Mutations at the modelled interface between a nanobody and a mycobacterial glyoxalase

The target was a glyoxalase from a Mycobacteriales bacterium, possibly a single domain of a longer protein. Enzymes of this family are best known for helping to detoxify reactive aldehydes such as methylglyoxal. The binder was a nanobody of 126 residues, and both chains are numbered sequentially.

Target sequence: MPTMVFPNLPVRNVAAARAFYTDLGFAINEDFSNENAVCVVVTDNVCVMAVDSEFFLSNTTKALADTKHVIGGALAIALESRAAVDKLVDAALASGGTQATPTTEMEGFYSRNFYDLDGHQWDVLHMG

Starting nanobody sequence: QVQLQESGGGLVQAGGSLRLSCAASGSTRRLLFSGWYRQAPGKEREFVAGIVYFGLIKYADSVKGRFTISRDNAKNTVYLQMNSLKPEDTAVYYCAVTERRPNGGRGGAAENESYWGQGTQVTVSS

Computed backbone of the complex, before any changes:
Amino acid sequence: MPTMVFPNLPVRNVAAARAFYTDLGFAINEDFSNENAVCVVVTDNVCVMAVDSEFFLSNTTKALADTKHVIGGALAIALESRAAVDKLVDAALASGGTQATPTTEMEGFYSRNFYDLDGHQWDVLHMG
Amino acid sequence: QVQLQESGGGLVQAGGSLRLSCAASGSTRRLLFSGWYRQAPGKEREFVAGIVYFGLIKYADSVKGRFTISRDNAKNTVYLQMNSLKPEDTAVYYCAVTERRPNGGRGGAAENESYWGQGTQVTVSS
Repeated sequence: MPTMVFPNLPVRNVAAARAFYTDLGFAINEDFSNENAVCVVVTDNVCVMAVDSEFFLSNTTKALADTKHVIGGALAIALESRAAVDKLVDAALASGGTQATPTTEMEGFYSRNFYDLDGHQWDVLHMG
Repeated sequence: QVQLQESGGGLVQAGGSLRLSCAASGSTRRLLFSGWYRQAPGKEREFVAGIVYFGLIKYADSVKGRFTISRDNAKNTVYLQMNSLKPEDTAVYYCAVTERRPNGGRGGAAENESYWGQGTQVTVSS
């Protein structure tokens, strides 16, 4: 089995997170999804797990970060075109996400971003 | 507040190699993106190669397999190794960088900063 990465993001409402990521156009891997977590397919080898916050906390001794005020990480995804970047970010903002930082645009580089419903940051970029 | 200095250009015969350097100074922040660009006389400037802070690299189709971008974070320097040079590679080469600007940061900066070097001439004779 090839090496796979499953970034776990705590969410307040798994059903809401499922709807949000589906609206962004991501496929859901139902075999790895249940009432406590939804598996959002990003690539063949990377799936983001949106995990119920109480279930997430059962596996650590630390407190959950308050993503309204603090940030602990971000995900970056590189796409094939500026249009693909806009399609993803526009869908996120239309579905309840919010913009984290201003759009970066220069020749050969285009980067946008959003916070998802639970305050987790995604950077979405294209080079070329 | 980032200053860039390109070096390593010059005259070379077709098939030869050159290594360009772009040293950044005056900044203690991580750069979001660093890129090499070129402009031949009478033509529009074009993207050559770029590298983002986490290491993702992209090349223009015209230079794939011949050029290699790399970065030394300790020296704040980006390199472009140019092999198998062709007369069509003749141009002024520029480096440029973009600095990250958080939207929710103190001071409310709304716009990223991009900085350009002065350029270094590369001439490839047939």

The site combined strand residues of the target (Ala76, Ala78, Thr104 to Met106, Phe109, Ser111, Gln121, Asp123 and Leu125) with loop residues (Gln99 to Thr103, Glu107, Gly108, Met127 and Gly128). It therefore offered a greasy surface around Met106, Phe109, Leu125 and Met127, edged by polar groups and by the acidic Glu105, Glu107 and Asp123. In the starting design, the binder's Phe33 and Val52 covered much of the greasy surface, Phe54 reached the target's Ala76 and Leu125, and Leu56 and Lys58 met Met127. From the framework, Arg45 formed a salt bridge with the target's Glu107. All verdicts on binding below come from a model's predicted rating of the interface, and the structures too are computed; nothing was measured.

The first mutant carried G50S in CDR2 and A96N at the start of CDR3. The binder's Gly50 grazed the target's Met127, and its Ala96 grazed Met106. The pair was computed to be strongly unfavorable, and the working design was unchanged. The model did not place this mutant reliably, so its new contacts cannot be read. Both mutations put larger, polar side chains beside methionines, which may have contributed, but the two effects cannot be separated.

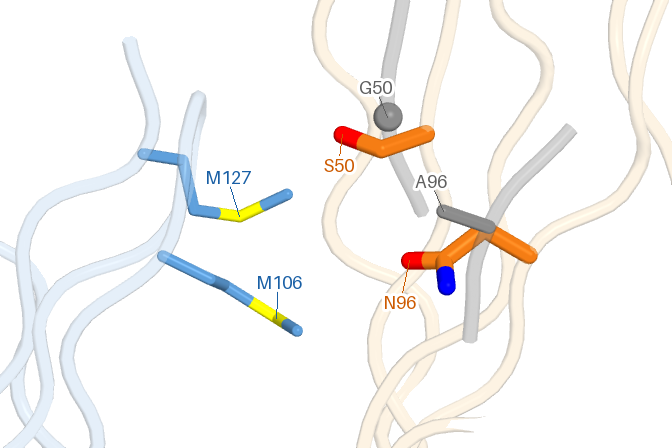
Close-up of G50S and A96N, with the old side chains in gray, the new ones in orange and the target's Met106 and Met127 in blue. The close-ups each come from a single predicted structure, whose polar contacts are dashed; the text counts only contacts that most of the models share.

The second mutant combined F33N in CDR1, F54S in CDR2, and P102M and G104S in CDR3. In the working design, the binder's Phe33 lay against the target's Met106, Phe109 and Met127, and Phe54 against Ala76 and Leu125. The binder's Pro102 and Gly104 had no lasting contact with the target. This mutant came out behind in the prediction and was set aside. Its pose was too uncertain to show what replaced the lost contacts. A plausible reason is that two aromatic side chains facing a greasy surface had become small and polar, although the CDR3 mutations may also have played a part.

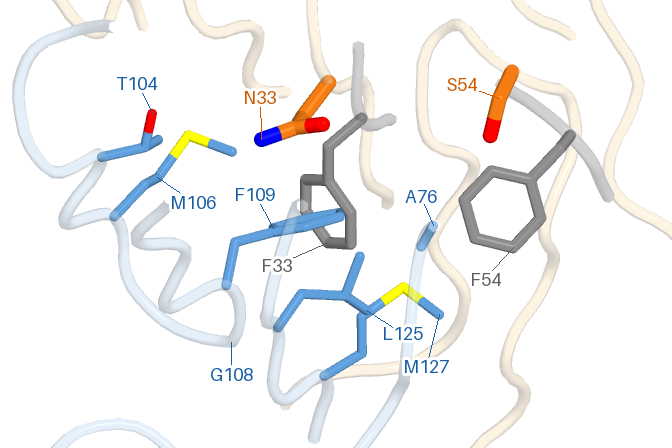
Close-up of F33N and F54S, with the target's Ala76, Thr104, Met106, Gly108, Phe109, Leu125 and Met127.

The next mutant returned to position 50 with a single mutation, G50P. The glycine being replaced made only slight contact with the target's Met127. The mutant was computed to be unfavorable by a wide margin, and the working design stood. No trustworthy pose was available for Pro50. Since the lost contact was so small, the cause was more likely the added bulk of proline where glycine has no side chain.

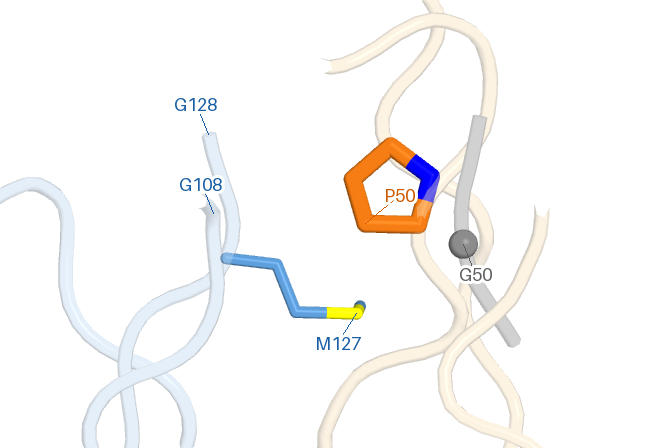
Close-up of G50P, with the variant laid onto the earlier design's pose and the target's Gly108, Met127 and Gly128 drawn.

Four mutations followed together: F33Y in CDR1, G50T and V52I in CDR2, and G104R in CDR3. The binder's Phe33 and Val52 shared the target's Phe109 and Met127, with Phe33 also touching Met106. Gly50 lightly met Met127, while Gly104 had no settled partner. The combination came out behind in the prediction and was not kept. Its contacts could not be modelled with confidence. Tyrosine and isoleucine are both fairly close in character to the residues they replaced, so the added bulk at position 50 is one possible culprit, but this mutant cannot isolate it.

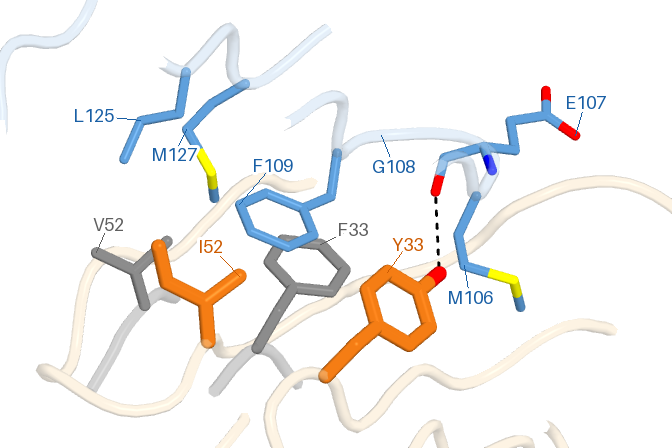
Close-up of F33Y and V52I, with the target's Met106, Glu107, Gly108, Phe109, Leu125 and Met127.

Y53F removed a single hydroxyl group from CDR2. The binder's Tyr53 made only a marginal contact with the target's Asp123. In the prediction the mutant was level with the working design, which was retained. Phe53 had no lasting contact with the target. The hydroxyl probably counted for little here because the contact had been so slight.

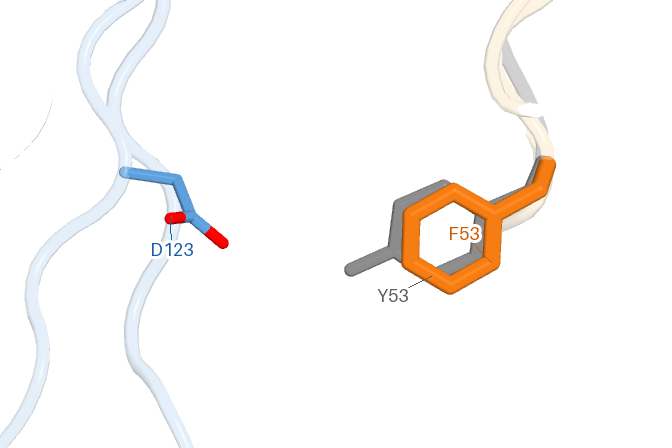
Close-up of Y53F beside the target's Asp123.

F54W, also in CDR2, exchanged one aromatic side chain for a larger one. The binder's Phe54 rested on the target's Ala76 and Leu125. The mutant was again computed to be neither favorable nor unfavorable, and the working design stayed in place. Trp54 kept Ala76 but lost Leu125, and the binder's Thr98 lost its contact with the target's Thr104. Retained aromatic character may have offset these losses, though the contacts do not show how.

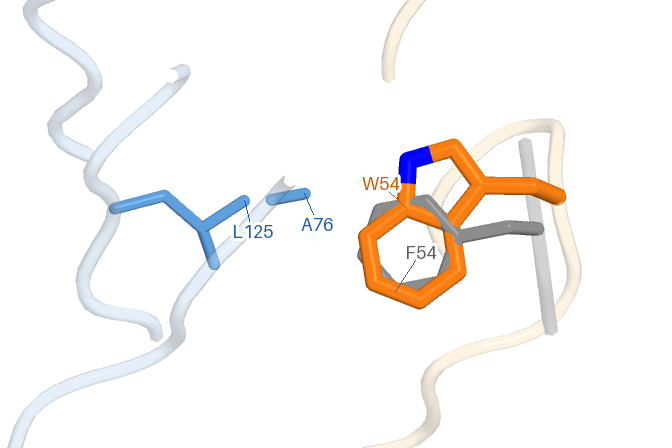
Close-up of F54W, with the target's Ala76 and Leu125.

The following mutant paired F33I in CDR1 with S114M near the end of CDR3. The binder's Phe33 covered the target's Met106, Phe109 and Met127, and Ser114 just reached Met106. The pair came out far behind in the prediction and was dropped. No dependable pose was obtained. Isoleucine is greasy but not aromatic, so the loss of the ring is a possible reason, with the effect of S114M left unresolved.

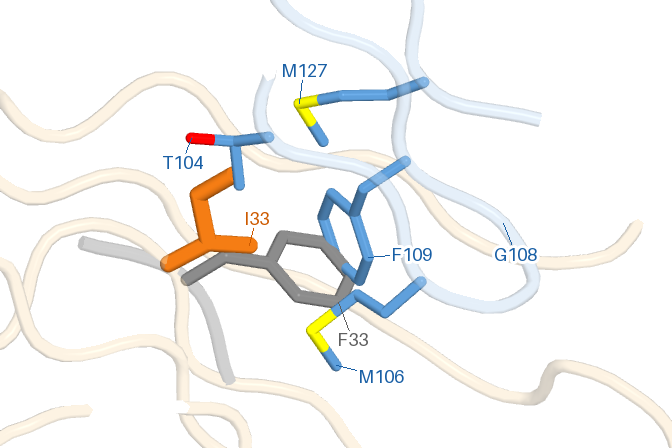
Close-up of F33I, with the target's Thr104, Met106, Gly108, Phe109 and Met127.

Position 114 was changed again, this time by S114I alongside I57T in CDR2. The binder's Ser114 had its slight contact with the target's Met106, and Ile57 an equally slight one with Met127. This mutant came out ahead in the prediction, and both mutations were carried forward in a new working design. Ile114 now lay firmly against Met106, while Thr57 still only skimmed Met127. Elsewhere, the backbone of the binder's Phe47 hydrogen-bonded to the target's Glu107, its side chain rested on the same residue, and Tyr53 hydrogen-bonded to Asp123. The salt bridge from the binder's Arg45 to Glu107 was lost. A greasy side chain facing a methionine is a likely contributor, but the two mutations were not tested apart.

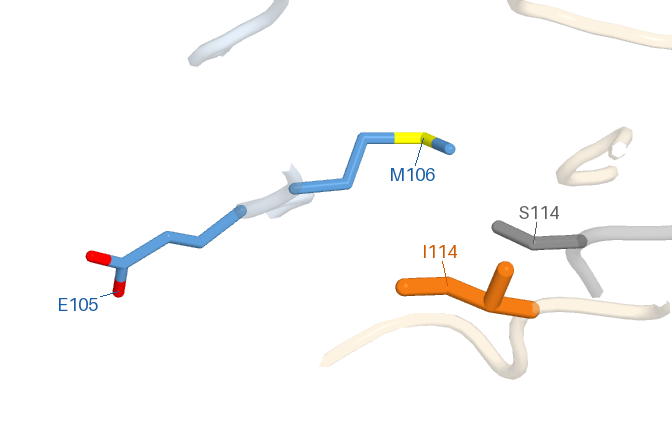
Close-up of S114I, with the target's Glu105 and Met106.

E111R reversed a charge in CDR3. The binder's Glu111 touched the target's Thr103 and sat near Glu105, which carries the same negative charge. The mutant was computed to be unfavorable, and the working design did not change. Arg111 had no stable contact with the target. The binder's Thr98 gained Met106, Ala110 gained Pro102, and Asn112 exchanged Pro102 for Thr104. Charge alone would have suggested a benefit, so the contacts do not fully explain the result; the lost contact with Thr103 may be part of it.

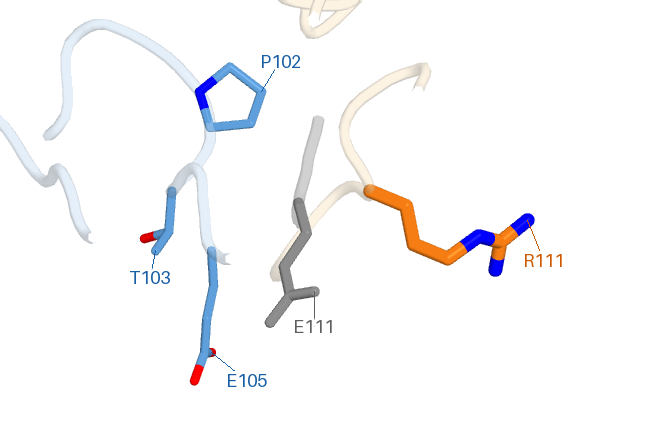
Close-up of E111R, with the target's Pro102, Thr103 and Glu105.

F33S in CDR1 was then combined with G107S in CDR3. The binder's Phe33 still covered the target's Met106, Phe109 and Met127, whereas its Gly107 had no steady contact with the target. The mutant came out far behind in the prediction and was rejected. Its modelled placement was unreliable. Serine is too small and too polar to replace a phenyl ring on a greasy surface, which probably mattered, although G107S was present as well.

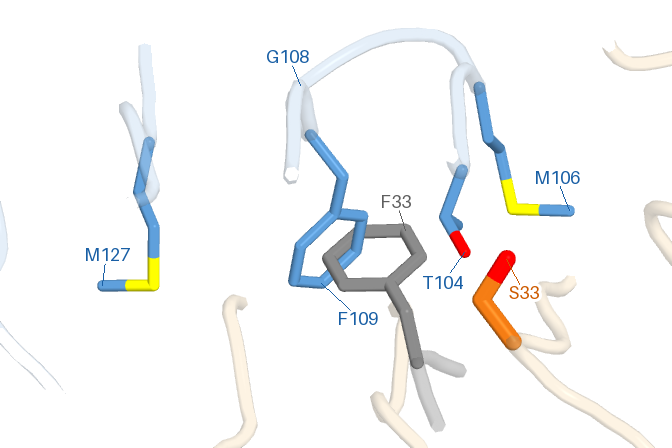
Close-up of F33S, with the target's Thr104, Met106, Gly108, Phe109 and Met127.

L32E placed a charged residue in CDR1. In the working design of that stage, the binder's Leu32 lay against the target's Phe109. The single mutation was computed to be favorable, and it was carried forward. Glu32 kept the contact with Phe109 and added hydrogen bonds to the target's Thr104 and Ser111. The binder's Asn103 also gained Ala100 and its Trp116 gained Met106, while Arg100 lost a hydrogen bond to Thr101. The likely reason is that the polar side chain could satisfy two hydroxyl-bearing residues that leucine could not.

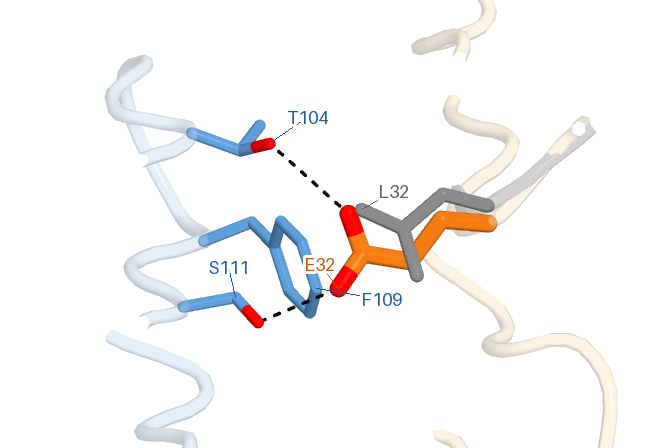
Close-up of L32E, with the target's Thr104, Phe109 and Ser111.

R100S and R101Y changed neighboring arginines in CDR3. The binder's Arg100 touched the target's Thr101 and formed a salt bridge with Asp123, and Arg101 rested on Pro102. The double mutant came out behind in the prediction, leaving the working design as it was. Ser100 had no stable contact, Tyr101 only skimmed the target's Ala100, Thr101 and Pro102, and the binder's Asn103 lost Ala100. Loss of the positive charge opposite Asp123 is a reasonable explanation, but R101Y may have shared in the effect.

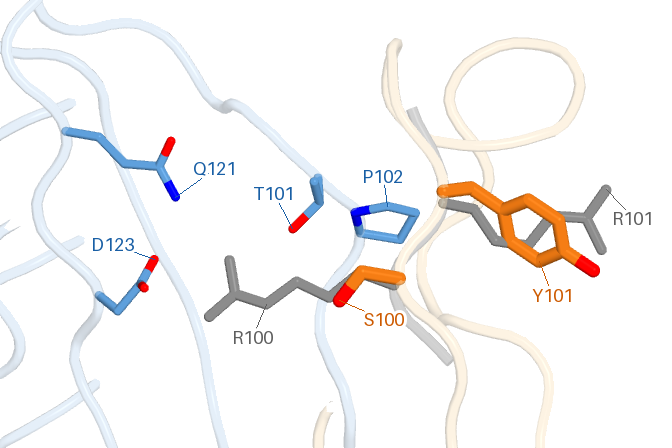
Close-up of R101Y and R100S, with the target's Thr101, Pro102, Gln121 and Asp123.

The next mutant combined E32V in CDR1 with L56Q, T57M and K58R in CDR2. The binder's Glu32 held its hydrogen bonds to the target's Thr104 and Ser111 and its contact with Phe109. Leu56 lay on Met127, Thr57 grazed it, and the side chain of Lys58 both touched it and hydrogen-bonded to its backbone. The combination was computed to be highly unfavorable and was discarded. The pose was not dependable enough to read. Valine cannot form the side-chain hydrogen bonds of Glu32, which may account for some of the loss; the share of each CDR2 mutation is unknown.

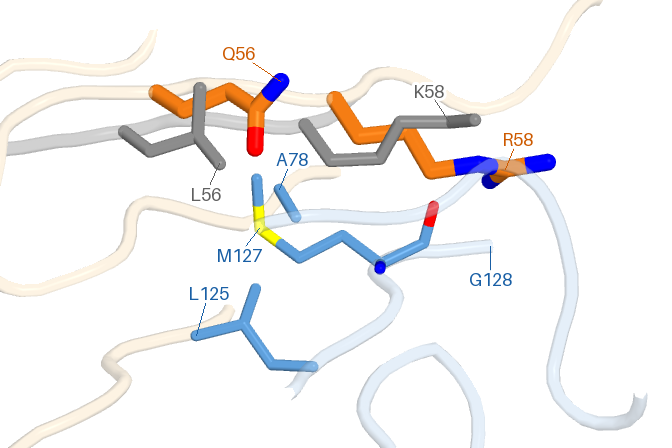
Close-up of L56Q and K58R, with the target's Ala78, Leu125, Met127 and Gly128.

T98F enlarged a CDR3 side chain. The binder's Thr98 touched the target's Thr104. The mutant came out far behind in the prediction, and the working design was kept. Phe98 held Thr104 and added Met106, and the binder's Arg100 gained hydrogen bonds to Thr104 and to the backbone of Pro102. However, Arg100 lost its salt bridge with Asp123, Tyr37 lost Met106, and Phe47 lost its side-chain contact with Glu107. The larger ring probably gained its own contact at the expense of its neighbors.

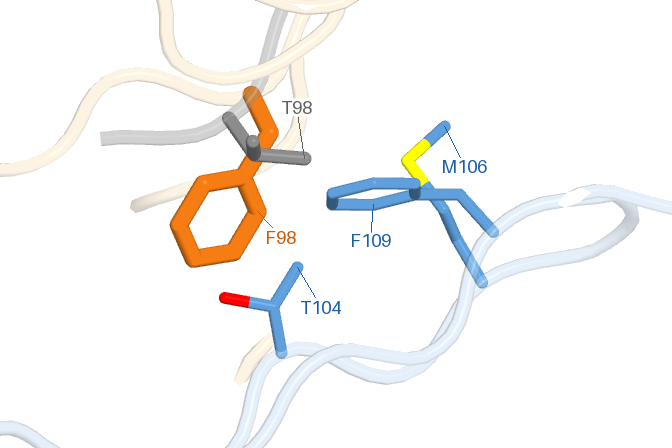
Close-up of T98F, with the target's Thr104, Met106 and Phe109.

Another set of four joined F33Y in CDR1 with E99Q, A110V and N112A in CDR3. The binder's Phe33 covered the target's Met106, Phe109 and Met127, and Ala110 brushed Thr103. Glu99 and Asn112 had no steady contact with the target. The mutant came out ahead in the prediction, and all four mutations entered the working design. Tyr33 preserved every contact of Phe33, Val110 still only brushed Thr103, and Gln99 remained without a partner. Ala112 formed a backbone-to-backbone hydrogen bond with Thr103 and also touched Thr104. The new contacts at position 112 may have helped, but no single mutation can be credited.

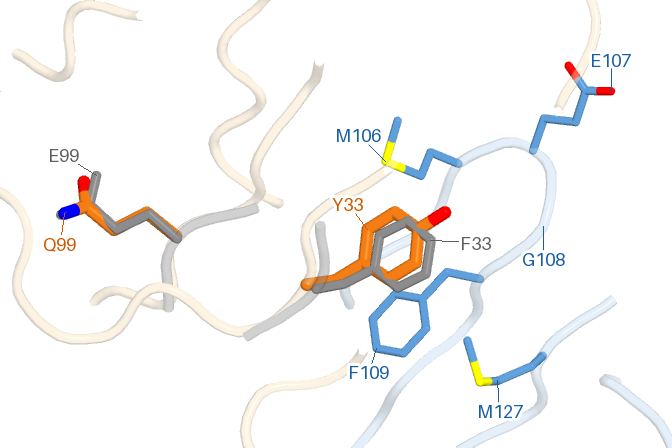
Close-up of F33Y and E99Q, with the target's Met106, Glu107, Gly108, Phe109 and Met127.

T98I again replaced the CDR3 threonine that touched the target's Thr104, now with a branched greasy side chain. The mutant was computed to be unfavorable by a large margin, so the working design remained. Ile98 touched Thr104, Met106 and Phe109, and the binder's Phe47 gained Gly128. Yet Phe47 lost both its backbone hydrogen bond and its side-chain contact with Glu107, and Arg100 lost its salt bridge with Asp123. As with phenylalanine, extra bulk at position 98 probably disturbed neighboring contacts that were worth more.

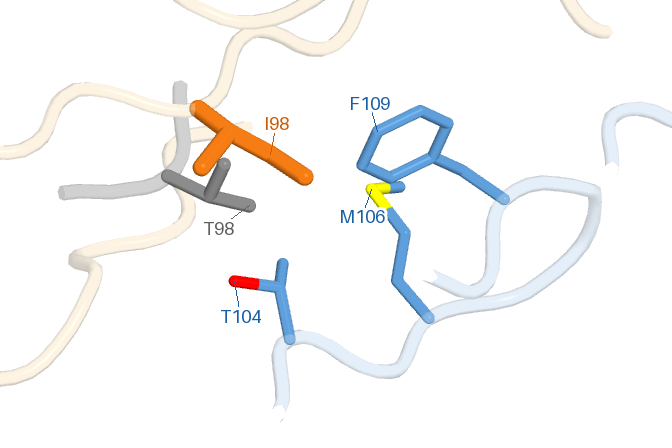
Close-up of T98I, with the target's Thr104, Met106 and Phe109.

The best design overall was therefore the one carrying L32E, F33Y, I57T, E99Q, A110V, N112A and S114I. It was computed to be far more favorable than the starting nanobody, with a confidently modelled interface.

Final nanobody sequence: QVQLQESGGGLVQAGGSLRLSCAASGSTRRLEYSGWYRQAPGKEREFVAGIVYFGLTKYADSVKGRFTISRDNAKNTVYLQMNSLKPEDTAVYYCAVTQRRPNGGRGGAVEAEIYWGQGTQVTVSS

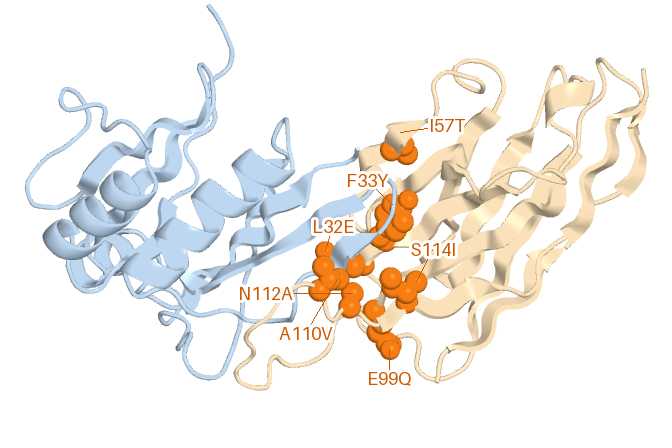
The whole final complex, with the target in pale blue, the binder in pale orange and the side chains that differ from the start shown as orange spheres.

Taken together, the predictions favor a binder that covers the target's Met106, Phe109 and Met127 with an aromatic residue at position 33. Tyrosine kept all three contacts in the final design, although it also appeared in one unfavorable combination; asparagine, isoleucine and serine appeared only in unfavorable ones. Position 54 suits an aromatic residue facing Ala76 and Leu125, with phenylalanine and tryptophan computed as equals. A greasy isoleucine at 114 is favored against Met106, though it was tested only together with I57T.

Around this greasy center, the predictions favor well-placed polar groups. Glutamate at 32, supported by a single mutation, reaches Thr104 and Ser111. Arginine at 100 pairs with the acidic Asp123, and the salt bridge was lost in both unfavorable mutants at position 98. That position favors a small threonine, since phenylalanine and isoleucine each failed alone despite gaining contacts. Position 50 favors glycine: proline was unfavorable by itself, and serine and threonine were unfavorable in combinations. Glutamate at 111 is preferred to arginine, for reasons the contacts leave partly open.

Leucine at 56 and lysine at 58 both serve Met127, but they were changed only as part of a larger set, so their individual worth is uncertain. The same caution applies to alanine at 112, whose backbone meets Thr103. Tyrosine at 53 could be replaced at no predicted cost in the starting design, but it later gained a hydrogen bond to Asp123 and was not tested again. What the predictions advise against is small polar residues over the greasy center, bulk at positions 50 and 98, and any new contact bought by giving up those to Glu107 and Asp123.